# Side-chain chemistry of a minibinder for pyridoxamine 5'-phosphate oxidase

A surface of β-strands and loops that mixes nonpolar and charged groups poses a chemical problem: a binder must displace water while compensating any polar atoms it buries. Here that surface belonged to an actinomycete pyridoxamine 5'-phosphate oxidase. All structures and binding effects described below were computed, not measured.

Target sequence: MSIPVALSDLAATLERFGSGFLLTTAGERIKVVVVDPVVDGSTLRISDPGGGTRANLAANPVLTLTYAPLTPREHALIVDGTGRVEGSDVLVTPTGAVLHRPASHASGPVPEEGCGQDCRPVGPSNPA

Starting binder sequence: QEFYFFFENDYFEELGKILIEVAGFSEEELEYLFENHSDLIEEFAKYLKARNPRKAAKAITEFISALQEYKAKQ

A model of the two together, with the target as the first chain:
């Protein structure tokens, strides 16, 4: 389930979370990178999220930040916004935010049968 | 940190990085996710391929929540 977060409450809400996942896309390229955004007024500043992320945002400014709950059974935070590359950094203008509680938290015990009839989760490991 | 490369979908390398480096999960905990929540992995891959980062991020948060529940029971 999702509970809207007013953007004016976003800074205080972010204090309840740790690092975030920044998702960006351009063409066939998707990047998911770990970031620690710093609130600066109505924007978020992300220091040097990497060249692939910056290239994605230069081509497509749409992004999403997601934060895992620090405590089990609490809500995750999902922030939508747009990004602008500034030197090595990215400035995020949030456009919406929700607190999201995954359905697996609703029932208490671990999820039911995780490996159904068609269980193909992972192929061989390929550590580089 | 070691990152595992999944044979059918290059996007899982980035997911592995997130789970190990950000959330502090072990290889055993990743194995639990893949054995018990393959539907969430398929959703993540589906939405990454469809260039829908919001829904991909939602699938990641469900992965992380499932792992946190497992970890809390250890």
């Amino acid at each position: 389930m999702s509970i809207p977060v007013a953007l004016s409450d976003l800074a205080a809400t972010l204090e309840r979370f740790g690092s975030g996942f920044l998702l960006t896309t351009a063409g066939e390229r998707i990047k998911v990178v770990v970031v620690d955004p710093v609130v600066d007024g109505s924007t978020l500043r992300i220091s040097d999220p990497g060249g692939g992320t910056r290239a994605n945002l230069a081509a497509n400014p749409v992004l999403t930040l997601t934060y895992a709950p620090l405590t089990p059974r609490e809500h995750a935070l999902i922030v939508d916004g747009t990004g602008r590359v500034e030197g090595s950094d990215v400035l995020v203008t949030p456009t919406g935010a929700v607190l999201h509680r995954p359905a697996s938290h609703a029932s208490g015990p671990v999820p039911e049968e995780g490996c159904g009839q068609d269980c193909r989760p992972v192929g061989p490991s390929n550590p580089a | 940190q070691e990152f595992y490369f999944f044979f059918e979908n290059d996007y899982f390398e980035e997911l592995g990085k997130i789970l190990i480096e950000v959330a502090g999960f072990s290889e055993e905990e990743l194995e639990y996710l893949f054995e018990n929540h393959s539907d969430l992995i398929e959703e993540f891959a589906k939405y990454l391929k469809a260039r829908n980062p919001r829904k991909a991020a939602k699938a990641i948060t469900e992965f992380i929540s499932a792992l946190q529940e497992y970890k809390a029971k250890q």

This 74-residue minibinder, the initial parent sequence, could not be placed reliably on the target. All mutations were in the binder, and each variant was compared with the parent sequence, meaning the best design up to that point.

## 1. Positions 7 and 34

Leucine in place of Phe7, in a loop, and tyrosine in place of Phe34, in helix 2, left the ranking about level. The binding mode remained uncertain, and neither mutation was kept.

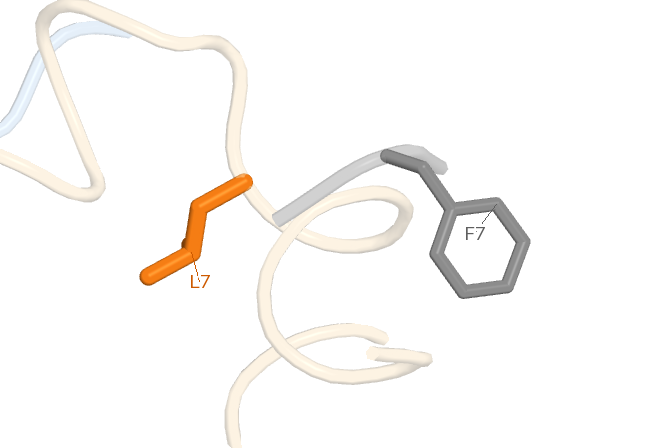
Leucine in place of Phe7, with the old binder overlaid on the new pose (old side chain gray, new orange; target residues, blue elsewhere, are too distant to appear). Here and below, any dashes link polar atoms that lie close in one sampled model; the description keeps to bonds found in a majority of the models.

## 2. Positions 5 and 11

Aspartate in place of both Phe5 and Tyr11 was predicted to be harmless but no help. Exchanging rings for carboxylates in strand 1 and helix 1 produced no defined complex, so the parent sequence stood.

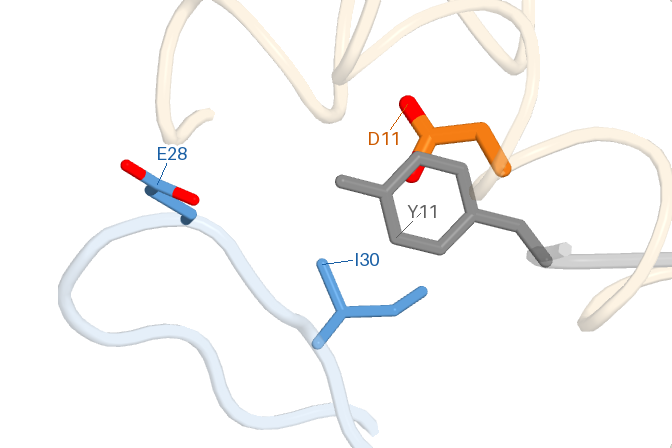
Aspartate in place of Tyr11, near target Glu28 and Ile30.

## 3. Positions 53 and 58

Valine in place of Pro53 and phenylalanine in place of Lys58 gave a far better predicted binder, which became the parent sequence. Helix 4 now had a defined seat, with Val53 against target Leu23, Thr24, Thr25, Ile30, Leu63 and Thr64, and Phe58 against target Ile78 and His100. Removing proline may have regularized the helix, and removing lysine may have avoided burying a charge, but their contributions were not separated.

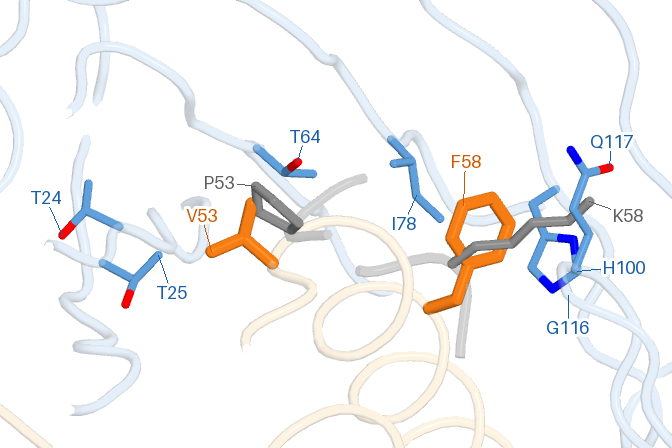
Valine in place of Pro53 and phenylalanine in place of Lys58, with target Thr24, Thr25, Thr64, Ile78 and His100.

## 4. Positions 5 and 36

With leucine in place of both Phe5 and Asn36, the variant ranked far lower and lost its reliable placement. Neither original residue, in strand 1 and helix 2 respectively, had touched the target consistently, so contacts did not explain this.

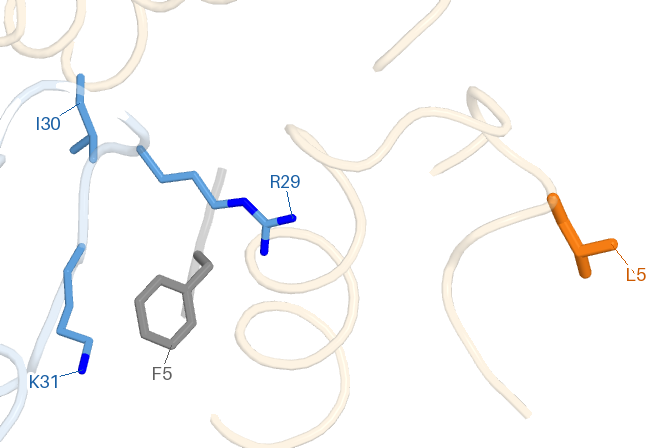
Leucine in place of Phe5, overlaid on the earlier pose beside target Arg29, Ile30 and Lys31.

## 5. Positions 3 and 56

Leucine in place of Phe3 and lysine in place of Ala56 were together predicted to be very harmful, leaving the docking uncertain. Phe3 had lacked a steady partner, while Ala56 in helix 4 had grazed target Leu23 and Ile30. A long, charged lysine probably suited that nonpolar spot poorly.

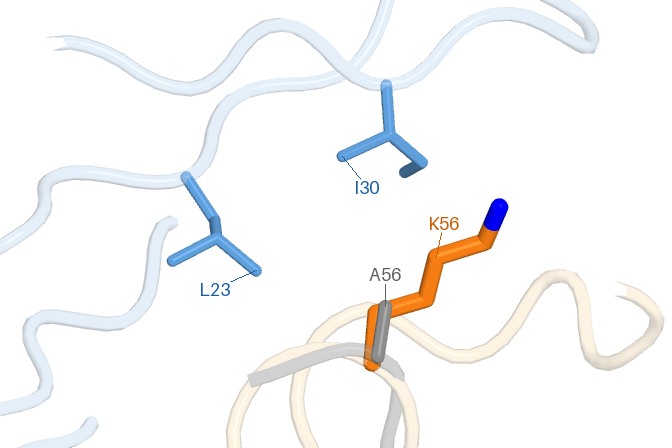
Lysine in place of Ala56, near target Leu23 and Ile30.

## 6. Positions 36 and 57

Arginine in place of both Asn36 and Ala57 made a much poorer predicted binder, with no dependable pose. Asn36 had no regular target contact, but Ala57 in helix 4 had rested on target Leu23, Thr64 and Thr66. Space that accepted a methyl group plausibly could not hold arginine.

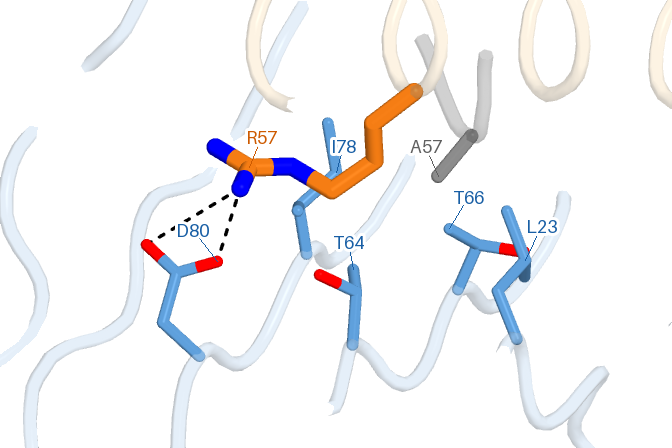
Arginine in place of Ala57, with target Leu23, Thr64 and Thr66.

## 7. Positions 4 and 64

The variant with phenylalanine in place of Tyr4 and valine in place of Ile64 was inferior by the score. Neither ring at position 4 engaged the target steadily. Val64 in helix 4 still met target Phe21 and Ala68, perhaps less fully with one carbon fewer. The binder also shifted, costing Arg51 its hydrogen bond to the backbone of target Glu28.

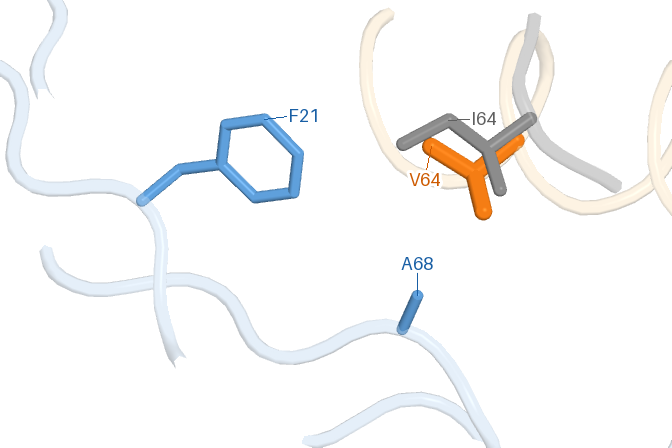
Valine in place of Ile64, beside target Phe21 and Ala68.

## 8. Positions 34 and 47

Tyrosine in place of Phe34, combined with methionine in place of Tyr47, ranked lower. Position 34 stayed out of the interface, and position 47 in helix 3 lost a glancing contact with target Ile30. As the pose moved, that isoleucine exchanged binder Val53 for Tyr11 and Arg51, and the Arg51 hydrogen bond again disappeared, possibly a poor trade.

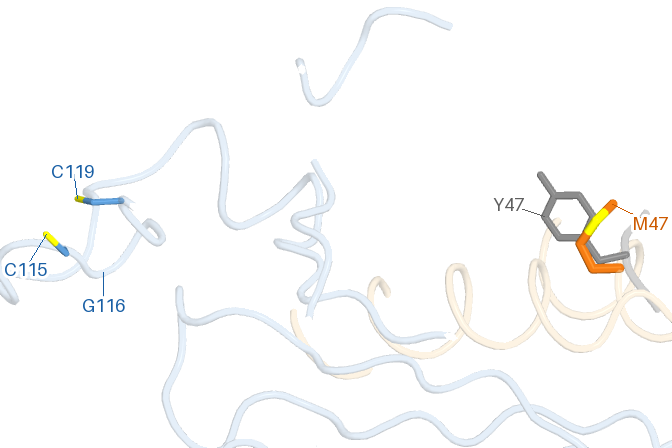
Methionine in place of Tyr47, with target Cys115, Gly116 and Cys119.

## 9. Positions 54 and 64

Isoleucine in place of Arg54 and valine in place of Ile64 yielded a poorer predicted binder. In a shifted pose, Ile54 still touched target Asp80 but could not form arginine's salt bridge, and Val64 no longer reached target Phe21. Either loss from helix 4 could have been responsible.

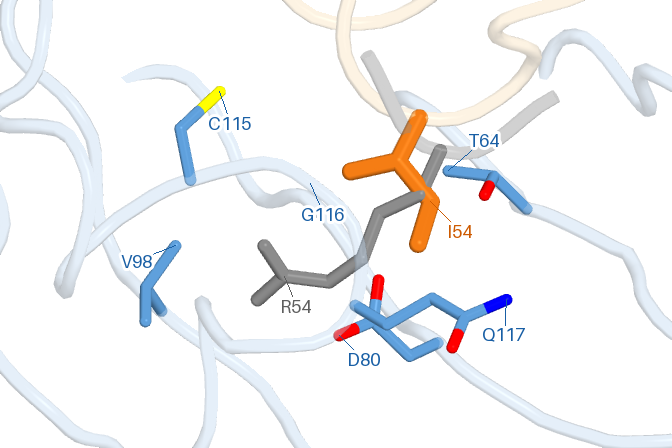
Isoleucine in place of Arg54, near target Thr64, Asp80 and Val98.

## 10. Positions 58 and 69

With isoleucine in place of Phe58 and aspartate in place of Glu69, the variant was far superior by the score and became the parent sequence. Ile58 retained target Ile78 and His100, so those contacts needed no ring. Glu69 had formed a salt bridge with target Arg73, which the shorter Asp69 only brushed. Meanwhile the binder shifted, bringing Glu2 in strand 1 against target Val33 and Gly50 and into a hydrogen bond with the backbone of target Gly52. The gain may have come from this reseating.

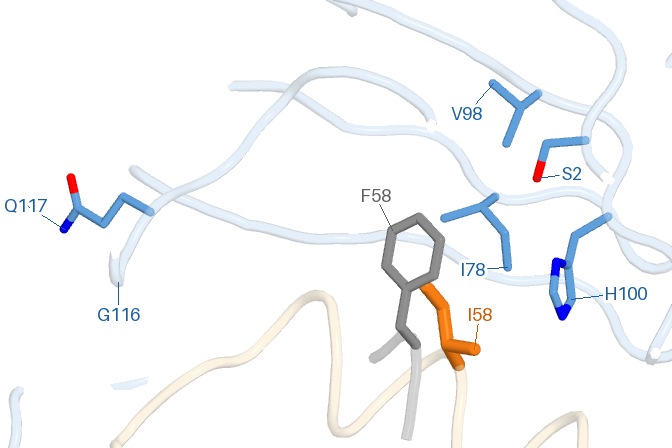
Isoleucine in place of Phe58, with target Ile78, Val98 and His100.

## 11. Positions 37 and 39

Valine in place of His37, paired with histidine in place of Asp39, ranked far lower and left the complex ill defined. The loop residue His37 had only skimmed target His105, and Asp39 in helix 3 had no steady target partner, so contacts offered little explanation.

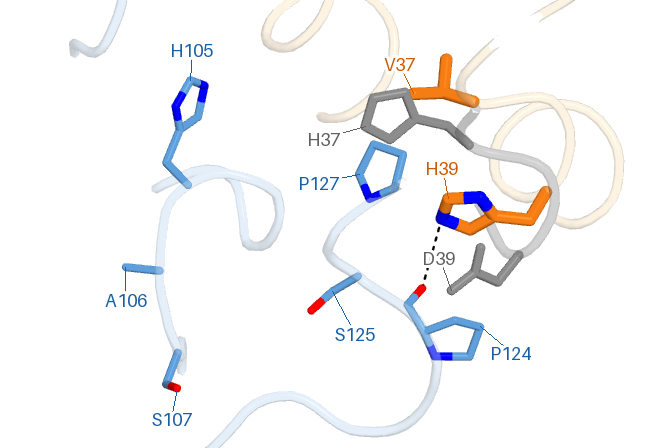
Valine in place of His37 and histidine in place of Asp39, near target His105, Ala106 and Ser107.

## 12. Positions 6 and 47

Glycine in place of Phe6 and phenylalanine in place of Tyr47 were predicted to be roughly neutral and were not retained. Loop packing against target Arg29 dwindled to a light touch, while position 47 still grazed target Ile30. Neither the Phe6 ring nor the Tyr47 hydroxyl appeared essential.

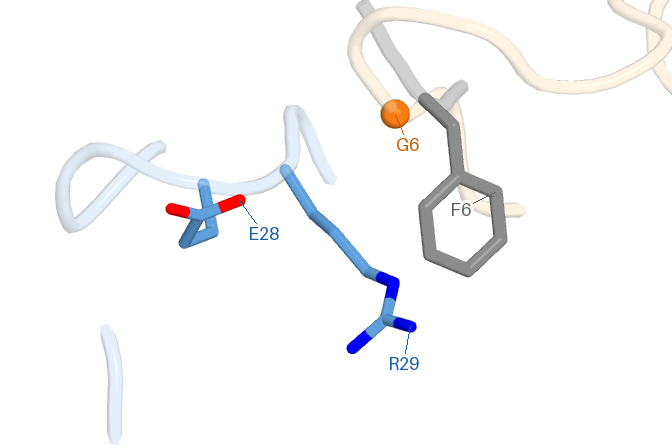
Glycine in place of Phe6, beside target Glu28 and Arg29.

## 13. Positions 3 and 43

Isoleucine in place of Phe3 and leucine in place of Glu43 produced a far poorer predicted binder. Phe3 had packed against target Val32 and shared a backbone hydrogen bond with it, as paired strands do. The binder moved, losing these interactions and those of Glu2 with target Val33, Gly50 and the Gly52 backbone. A new contact from Leu43 in helix 3 to target Val110 apparently could not compensate.

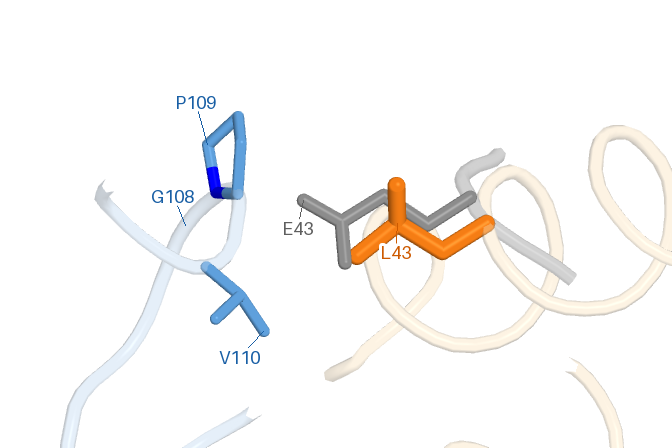
Leucine in place of Glu43, with target Gly108, Pro109 and Val110.

## 14. Positions 60 and 69

Threonine in place of Ile60 and asparagine in place of Asp69 were jointly predicted to be very harmful, and no clear pose remained. Ile60 in helix 4 had lightly touched target Phe21, Leu23 and Val32, and Asp69 had bordered target Arg73. A hydroxyl among nonpolar groups, or lost charge attraction, could each have contributed.

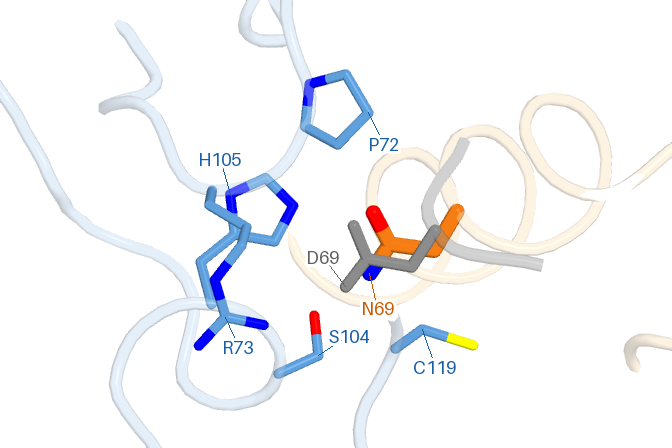
Asparagine in place of Asp69, near target Pro72, Arg73 and His105.

## 15. Positions 2 and 51

The variant with arginine in place of Glu2 and glutamine in place of Arg51 was greatly inferior by the score. Gln51 preserved the loop's hydrogen bond to the backbone of target Gly27. In the shifted pose, however, Arg2 kept none of glutamate's hydrogen bonds to target Gly52 and Thr53. These residues lay at the start of a helix, where negative charge is generally favored, making the charge reversal the likelier cause.

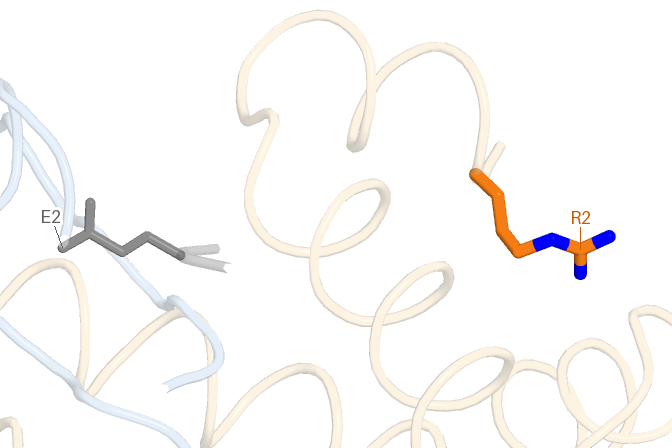
Arginine in place of Glu2, with the old binder overlaid on the new pose and no target residue near enough to draw.

## 16. Positions 3 and 60

Glycine in place of Phe3, together with proline in place of Ile60, ranked far lower, and the binder could no longer be placed with confidence. Both original residues had touched target Val32, Ile60 only lightly. Flexible glycine may have loosened the strand pairing, while proline, lacking an amide hydrogen, probably disrupted helix 4.

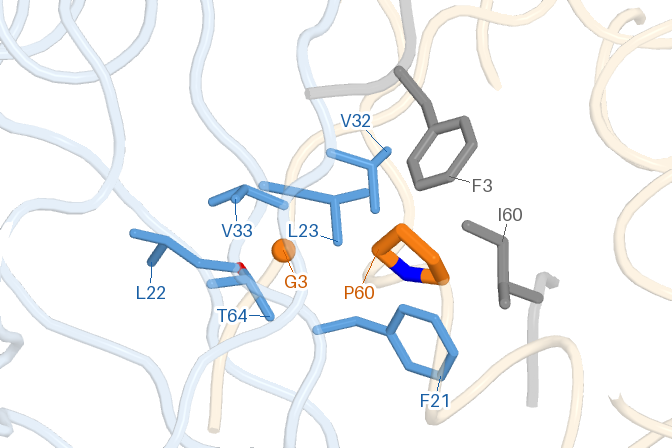
Glycine in place of Phe3 and proline in place of Ile60, overlaid on the earlier pose with target Phe21, Leu23 and Val32.

## 17. Positions 62 and 68

Aspartate in place of Glu62 and methionine in place of Gln68 were predicted to be helpful as a pair and were carried forward. Asp62 kept the hydrogen bond to target His100 and the contact with target Pro102. Gln68 had touched target Pro72 and hydrogen-bonded to the backbone of target Pro69, whereas Met68 lay along target Pro69, Leu70, Thr71 and Pro72. This broader packing by a flexible, nonpolar side chain may have outweighed both the lost bond and the release of Glu2 from target Gly50 and Gly52.

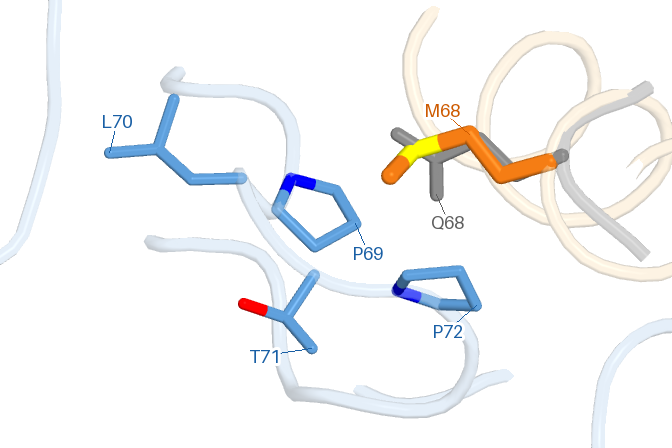
Methionine in place of Gln68, with target Pro69, Leu70, Thr71 and Pro72.

## What the predictions favored

Variant 17 was the best design overall and ranked far higher than the start. It carried Val53, Ile58, Asp62, Met68 and Asp69.

Final binder sequence: QEFYFFFENDYFEELGKILIEVAGFSEEELEYLFENHSDLIEEFAKYLKARNVRKAAIAITDFISALMDYKAKQ

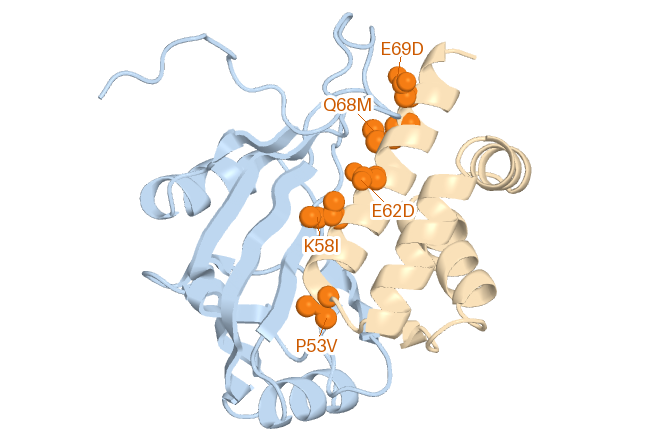
The final complex, with the target pale blue, the binder pale orange and side chains that differ from the start as orange spheres.

The predictions favored a largely nonpolar face on binder helix 4: valine at 53, small residues at 56 and 57, isoleucine at 58, 60 and 64, and methionine at 68. Polar partners flanked it, with Arg54 pairing with target Asp80, Asp62 with target His100, and Asp69 forming a salt bridge with target Arg73 in the final model.

Strand 1 supplied a second anchor. Binder Gln1, Phe3 and Phe5 made backbone hydrogen bonds to target Val34, Val32 and Ile30 respectively, and both rings covered target Val32. The favored sequences kept these aromatic residues and glutamate at position 2.

Because mutations came in pairs, individual preferences remained inferences. With that caution, the predictions argued against long, charged side chains at 56 or 57, a polar residue or proline at 60, shortening residue 64, removing the charge at 54 or 69, reversing it at 2, and stripping the rings from 3 or 5.